# Mutating a minibinder against a DUF305 protein

The target was a DUF305 domain-containing protein from Actinoalloteichus.

Target sequence: MTTRFPLRLVLTSAAAAVGLALTGCSDGGQDTGSGTTGGDTAPNAADIEFARDMVPHQRQALEMAELAPEHTENAEIQELADRIEGTQRPELDQLTSWLEEWDEEVPEDGAGGDGSTSPSASAVPPHGLLSEDELGRLAEAEGDEFDQLWLSMMLINHQGGVDLAQTVLDEGESPEVAELAERVLNTQQAEIDEMQTLLPQG

Starting binder: ISDEFVDFFEDYLNDRIRAYEESDDDEDLEELYLAISRALRQLERVLRGNGTDSQLRRLERWKREFEAATQ

Structure prediction before any mutation:
């Protein structure tokens, strides 16, 4: 067993400065600056990374939600899955539209990661994504087994989405991205709480 | 909490802790560290007040195994 020296520096890549956003827009009266046209809604690297990472995340949640009608009779899971789909499909559309507007590559279906032609050594799903094998297990499950896998995997997915949203709220500069990220954060946190109430009690 | 729920997390954690111990790629190590930490935090949240003694001991074992792997 090989011990790793973790450096720990990666645990919180954002020593997020609280209150940075206050100085951006509160000044008002900037109709005089002919040279200030580019600062209003331009994304920074964190905004772009959020959209790029969130696309495969939302696709995976949609994939899992779409399995529910055929794999379980649990009405509470079916209703939650329907709400997740109704919320996240427009969010996915918005994210892909931003990437296209910014002239950035939209991640391809099913990849999840960044390496489309993957060396096997870097096949770790990032940001709360499930592996292809884990999704395959869900797709073959039925009934109570499906319910428990679905809740487990959707909880992992949602925690990753919450983390992505928090990072861009701390580091992003686009007000439009921040507005979506705040909704994602609030909605997915509420859905995490709901899923915990749906878990079978022992 | 059902054992099937905890068994999924066992598989999830074991796969990723093992990969963490075997990897020498810094980016993979960062993603694995985050994935394992997130899963442990979530499992602890679920089991708080709702876990059997056996389930809580399994959680503590994975926390110790991960802590050892990071040293």
């Amino acid at each position: 067993m090989t011990t790793r020296f973790p450096l720990r520096l990666v645990l919180t890549s954002a020593a997020a400065a609280v209150g940075l956003a206050l100085t951006g827009c509160s000044d008002g009266g900037q109709d005089t600056g002919s040279g200030t046209t580019g600062g209003d809604t331009a994304p920074n690297a964190a905004d772009i990374e959020f959209a790029r990472d969130m696309v495969p995340h939302q696709r995976q949640a949609l994939e899992m939600a779409e399995l529910a009608p055929e794999h379980t009779e649990n009405a509470e899971i079916q209703e939650l899955a329907d709400r997740i789909e109704g919320t996240q499909r427009p969010e996915l559309d918005q994210l892909t539209s931003w990437l296209e507007e910014w002239d950035e590559e939209v991640p391809e279906d099913g990849a999840g990661g960044d390496g489309s032609t993957s060396p096997s050594a870097s096949a770790v799903p990032p940001h709360g994504l499930l592996s292809e094998d884990e999704l395959g297990r869900l797709a073959e499950a039925e009934g109570d087994e499906f319910d428990q896998l679905w809740l487990s995997m959707m909880l992992i997915n949602h925690q990753g989405g919450v983390d992505l949203a928090q990072t861009v709220l701390d580091e992003g500069e686009s007000p439009e991205v921040a507005e979506l990220a705040e909704r994602v954060l609030n909605t997915q946190q509420a859905e995490i709480d709901e899923m915990q109430t749906l878990l079978p009690q022992g | 909490i059902s054992d099937e729920f905890v068994d999924f997390f066992e598989d999830y954690l074991n796969d990723r802790i093992r990969a963490y111990e075997e990897s020498d790629d810094d980016e993979d190590l960062e993603e694995l560290y985050l994935a394992i930490s997130r899963a442990l935090r979530q499992l602890e949240r679920v089991l708080r007040g709702n876990g059997t003694d056996s389930q809580l001991r399994r959680l503590e074992r994975w926390k110790r195994e991960f802590e050892a792997a990071t040293q």

All structures and outcomes described here were computed, and none was measured by experiment.

## Mutant 1

With Y12F, the binder's predicted association with the target held, and the starting design remained the incumbent. In the first helix, Tyr12 had rested against target Glu134 and Ile156. Phenylalanine kept those contacts and added Leu130, so the hydroxyl appeared dispensable.

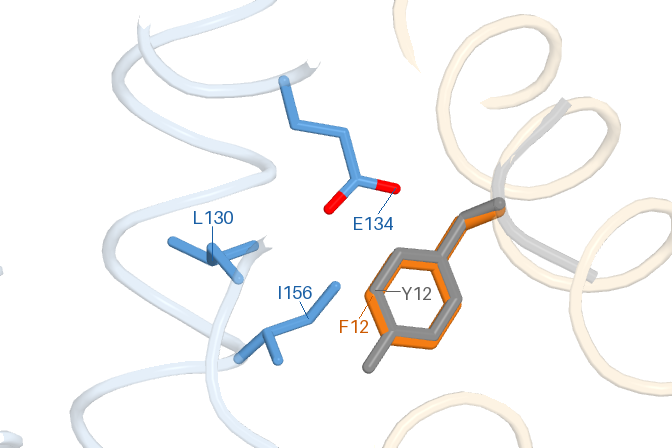
Y12F beside target Leu130, Glu134 and Ile156, with the old side chain gray, the new one orange and target residues blue. Here and below, any dashes link polar atoms that lie close in one sampled model; the discussion ignores those that don't recur across predictions.

## Mutant 2

E31D, G49T and N50K, all in the second helix, gave a likely better binder, which became the incumbent. Asp31 kept the glutamate's contact with target Pro126 and added a hydrogen bond to the His127 backbone. Asn50 had only grazed target Gln201, whereas the longer lysine hydrogen-bonded to the Gln196 backbone. Position 49 made no steady contact either way. Either new bond could have helped.

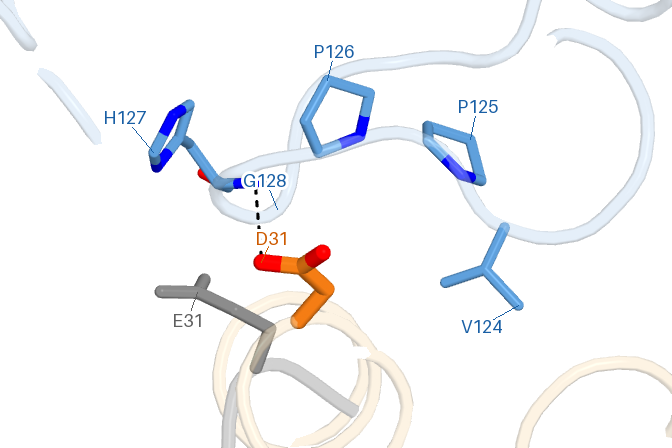
E31D beside the target stretch from Val124 to Gly128.

## Mutant 3

The D11P mutant underperformed the incumbent in the prediction. Both aspartate and proline only brushed target Arg137, so the contacts explained little. Proline lacks a backbone amide hydrogen and may have strained the first helix.

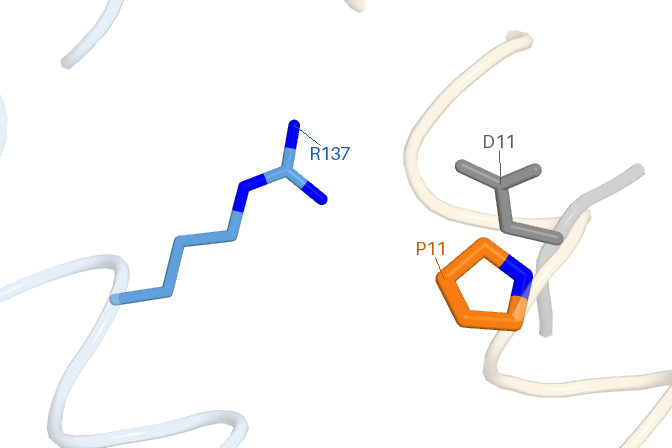
D11P near target Arg137.

## Mutant 4

With R16G, E30Y and L32R, predicted association deteriorated sharply. Gly16 lost the arginine's salt bridge to target Glu134, and glycine also tends to destabilize helices. Tyr30 added target Ser13 to the glutamate's Leu9 contact. Arg32 traded leucine's nonpolar contact with target Val124 for hydrogen bonds to the Val124 and Pro125 backbone. The binder shifted on the target, and no single mutation could be blamed.

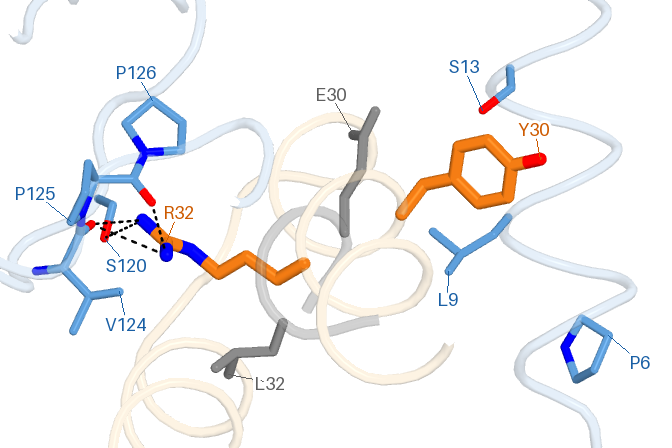
E30Y and L32R with target Pro6, Leu9, Ser13, Val124 and Pro125.

## Mutant 5

D24S, E30Q and R38S left the binder likely on par with the incumbent. Loop position 24 stayed clear of the target. Ser38 gave up the arginine's salt bridge to target Asp163, its hydrogen bond to the His127 backbone and its packing against Gln159 and Gly160. Gln30 moved from target Leu9 to Pro6, Leu7 and Arg8, hydrogen-bonding to the Arg8 backbone. Gains and losses may have cancelled, or neither mattered much.

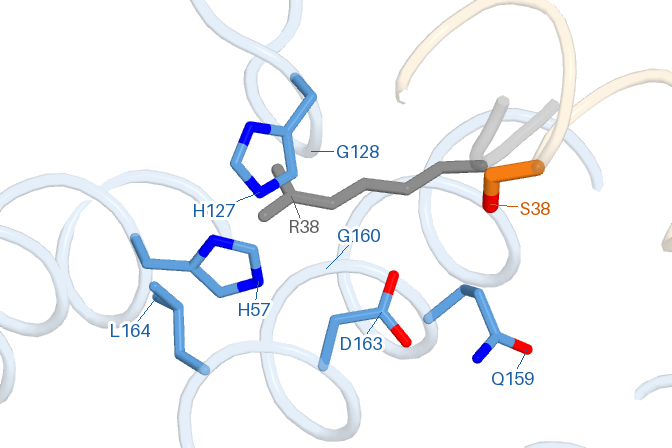
R38S with target His127, Gln159, Gly160 and Asp163.

## Mutant 6

Carrying D31N, K50N and T70D, the binder was predicted to underperform the incumbent. Asn31 still touched target Pro126 but lost the hydrogen bond to the His127 backbone, and Asn50 lost the one to the Gln196 backbone. In the third helix, Asp70 dropped threonine's faint contact with target Arg4 and Phe5. Undoing the bonds gained in mutant 2 was a plausible cause.

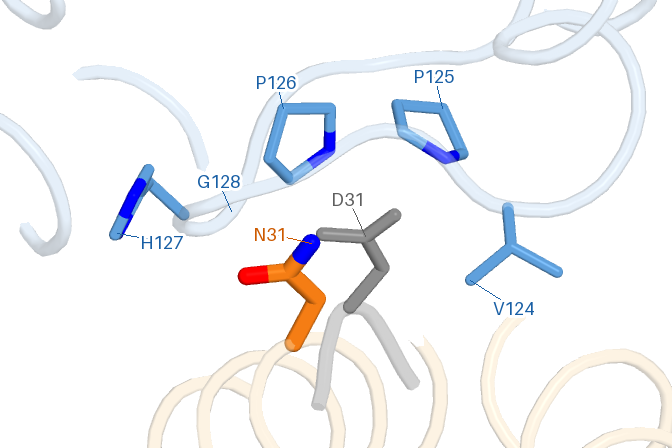
D31N beside target Pro126, His127 and neighboring residues.

## Mutant 7

With K50A alone, modelled association deteriorated. Alanine could not replace lysine's hydrogen bond to the target Gln196 backbone and only skimmed Gln201. This isolated a contribution from position 50, probably one that depended on reach.

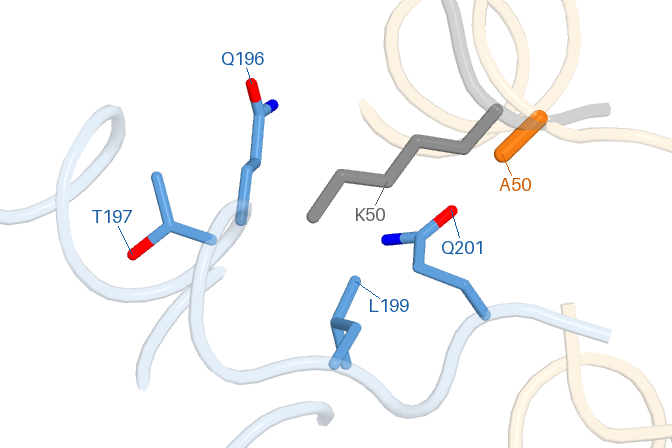
K50A with target Gln196, Leu199 and Gln201.

## Mutant 8

F8I, E21P and L32F made a likely far poorer binder than the incumbent. Ile8 kept target Leu149, Ser152 and Met153 but lost Ile156. Pro21 lost a backbone hydrogen bond to target Arg4, and Phe32 lost leucine's contact with Val124. The binder shifted, breaking its Arg16 salt bridge to target Glu134. As in mutant 4, a large loss accompanied replacement of Leu32, though again with other mutations present.

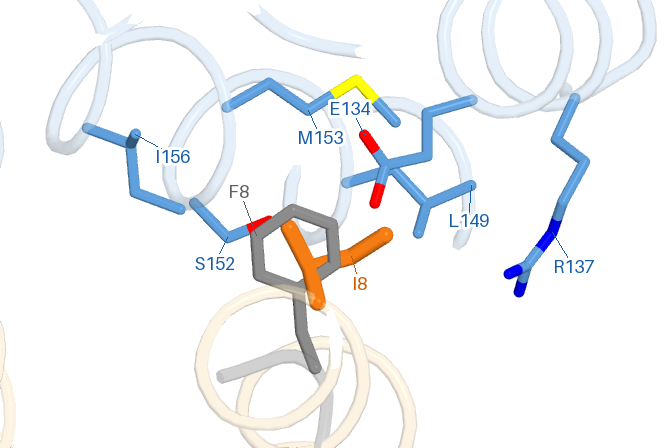
F8I with target Leu149, Ser152, Met153 and Ile156.

## Mutant 9

Tested alone, F8V performed like the incumbent in the prediction. Valine kept target Ser152 and Met153 but, unlike phenylalanine, missed Leu149 and Ile156. The binder again shifted and lost the Arg16 salt bridge, suggesting that neither this loss nor a smaller residue 8 was enough to explain mutant 8.

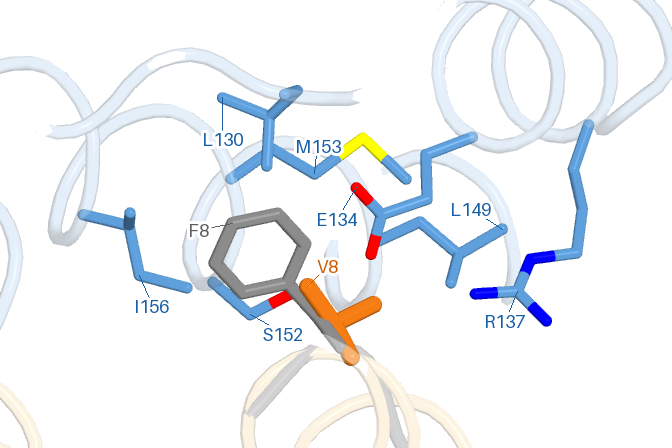
F8V with target Leu149, Ser152, Met153 and Ile156, the old binder laid onto the new pose.

## Mutant 10

With I1V, predicted association improved, giving a new incumbent. At the binder's N-terminus, valine kept isoleucine's contact with target Leu199 and added a backbone-to-backbone hydrogen bond with Gly202. Binder Ser2 also settled against target Gln148. The smaller side chain may have let this end sit more snugly.

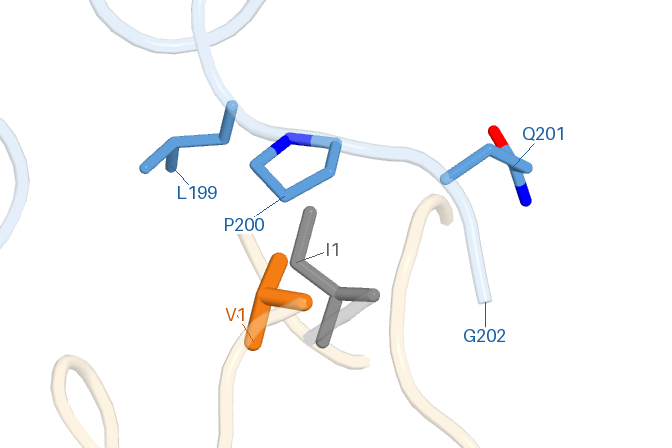
I1V beside target Leu199 through Gly202.

## Mutant 11

F9L yielded a likely poorer binder than the incumbent. Leucine touched the same target residues as phenylalanine, Ser152 and Ile156, but neighboring Phe8 lost its contact with Ile156. The broad aromatic ring probably covered this face of the target helix better.

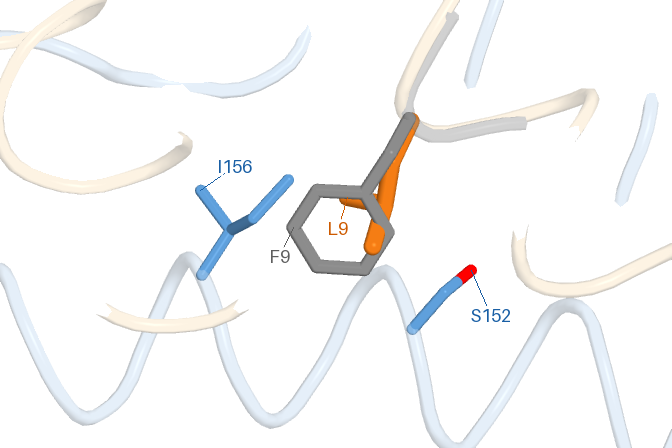
F9L against target Ser152 and Ile156.

## Mutant 12

The E4A mutant was computed to perform like the incumbent. In the first helix, Glu4 had lain against target Glu145 and Gln148, while alanine only brushed Gln148. These polar contacts seemed to contribute little.

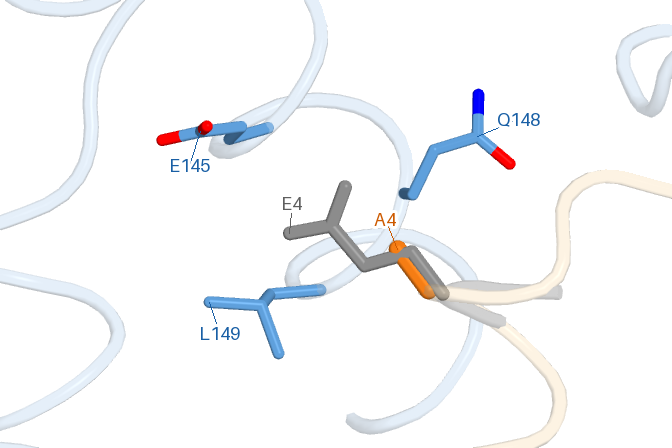
E4A near target Glu145, Gln148 and Leu149.

## Mutant 13

With R38F, predicted association held. Phenylalanine lost the salt bridge to target Asp163 but stayed against Gln159, Gly160 and Asp163, and spread onto His127 and Gly128. Together with mutant 5, this suggested that position 38 did not require a positive charge.

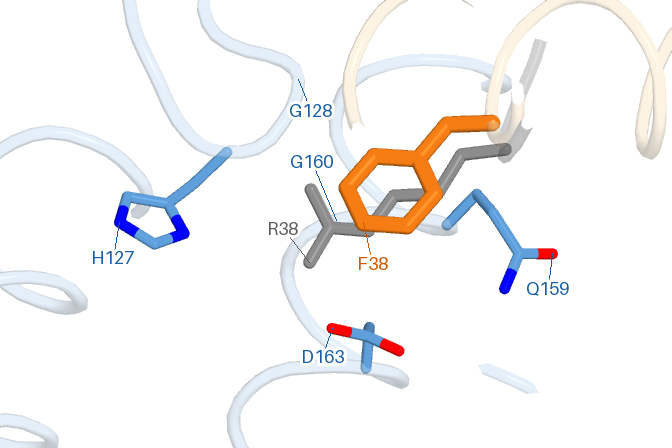
R38F with target His127, Gly128, Gln159, Gly160 and Asp163.

## Mutant 14

Y12F, now on the background of mutants 2 and 10, gave a likely better binder and became the incumbent. Here Tyr12 had hydrogen-bonded to the target Gly128 backbone and touched Leu130 and Ile156, whereas Phe12 lay against Glu134 and Ile156. Binder Ala35 gained contact with Gly128, and Arg38 a hydrogen bond to the His127 backbone. Removing the hydroxyl may have let that target loop settle against the second helix, although the neutral result in mutant 1 suggested that any benefit depended on context.

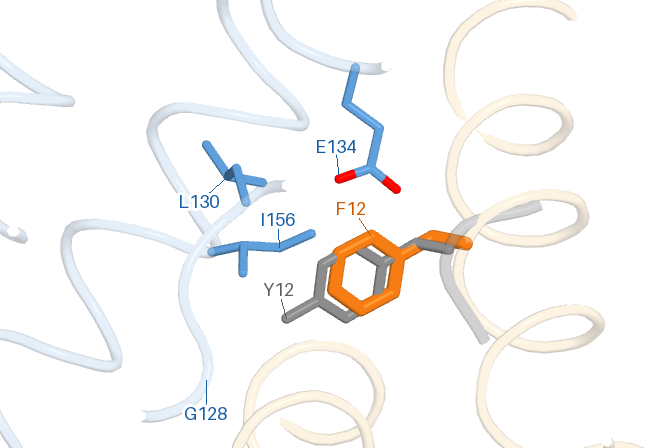
Y12F with target Gly128, Leu130, Glu134 and Ile156.

## Mutant 15

The A35E mutant underperformed the incumbent in the model. Ala35 had sat against target Gly128. Glutamate touched Pro126 and His127 and hydrogen-bonded to the His127 and Gly128 backbone, but binder Phe12, Ser23 and Asp28 lost contacts. Fitting a larger, charged group against this loop may have cost more than the new bonds returned.

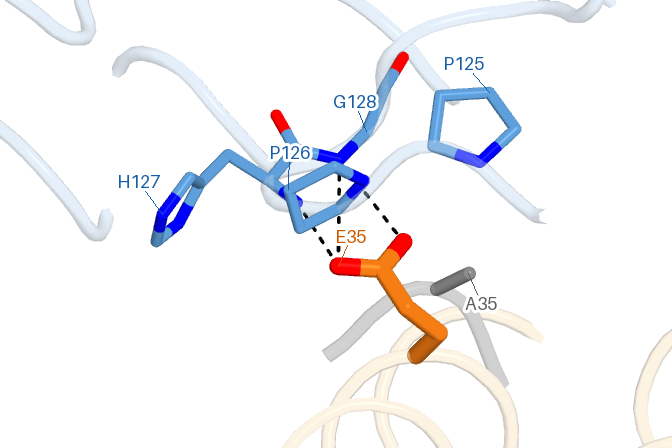
A35E beside target Pro125 through Gly128.

## Mutant 16

With V46A, computed association held. Late in the second helix, valine had leaned on target Gln196 and Leu199. Alanine gave up that packing while its backbone hydrogen-bonded to Gln196, so the extra bulk seemed unnecessary.

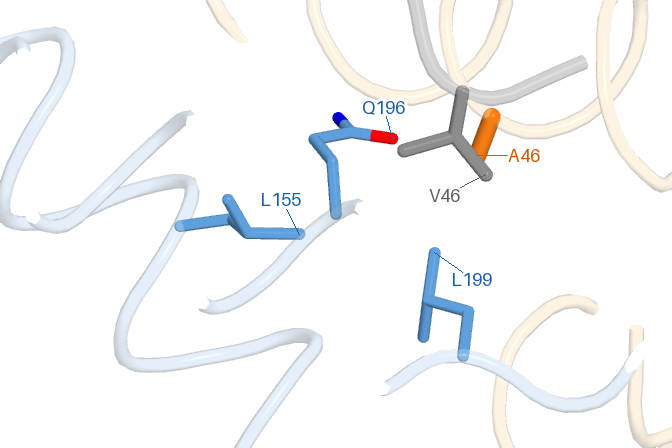
V46A with target Leu155, Gln196 and Leu199.

## Mutant 17

E4K left the binder likely on par with the incumbent. Lysine kept the contact with target Gln148 and added a salt bridge to Asp144, while binder Ser2 lost its hydrogen bond to Gln148. Position 4 thus appeared to tolerate either charge or none.

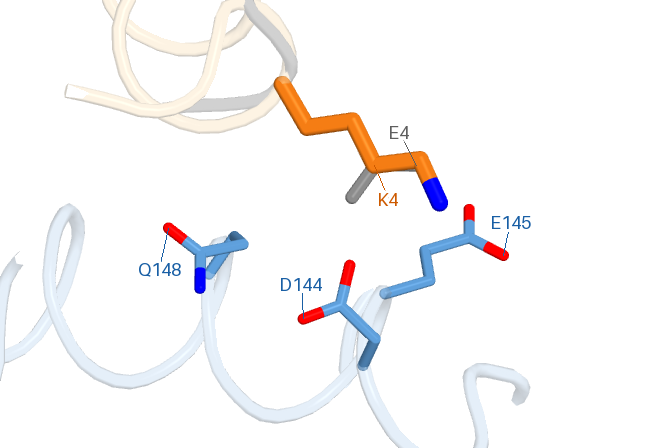
E4K with target Asp144, Glu145 and Gln148.

## Mutant 18

The K50M mutant was predicted to perform like the incumbent. Methionine lost lysine's hydrogen bonds to the target backbone at Gln196, Leu199 and Gly202, yet still lay along Leu199 and Gln201. Binder Val1 also lost its bond to Gly202. Given the earlier loss with alanine, length seemed to matter more than charge at position 50.

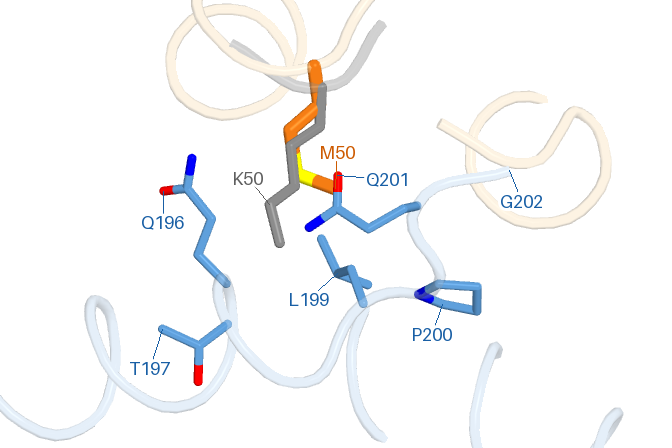
K50M beside target Gln196, Leu199, Gln201 and Gly202.

## What the predictions favor

The best design was mutant 14, carrying I1V, Y12F, E31D, G49T and N50K. It was predicted to bind far better than the starting design, with a confidently modelled interface.

Final binder: VSDEFVDFFEDFLNDRIRAYEESDDDEDLEDLYLAISRALRQLERVLRTKGTDSQLRRLERWKREFEAATQ

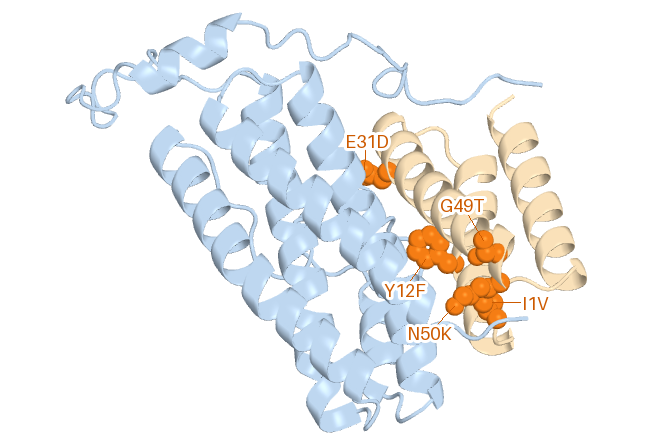
The final complex, with the target pale blue, the binder pale orange and side chains that differ from the start as orange spheres.

The predictions favored an aromatic face on the binder's first helix, covering the target helix around Ser152, Leu155 and Ile156. Phenylalanine beat leucine at position 9 and, on the later background, tyrosine at 12. Phe5 lay in this patch but was never varied, while position 8 tolerated valine.

Near the target's C-terminus, they favored valine at binder position 1 and a long side chain, lysine or methionine, at 50. Along the target loop from Val124 to Gly128, they favored a small alanine at 35. Asp31, hydrogen-bonded to that loop's backbone, and Leu32, against Val124, also seemed worth keeping, though neither was tested alone.

Binder positions 4, 38 and 46 were permissive, and gaining or losing a salt bridge at 4 or 38 made little predicted difference. The changes to avoid were proline at 11, leucine at 9, glutamate at 35, a short residue at 50, and the combinations that replaced Leu32 while putting glycine or proline into the first helix.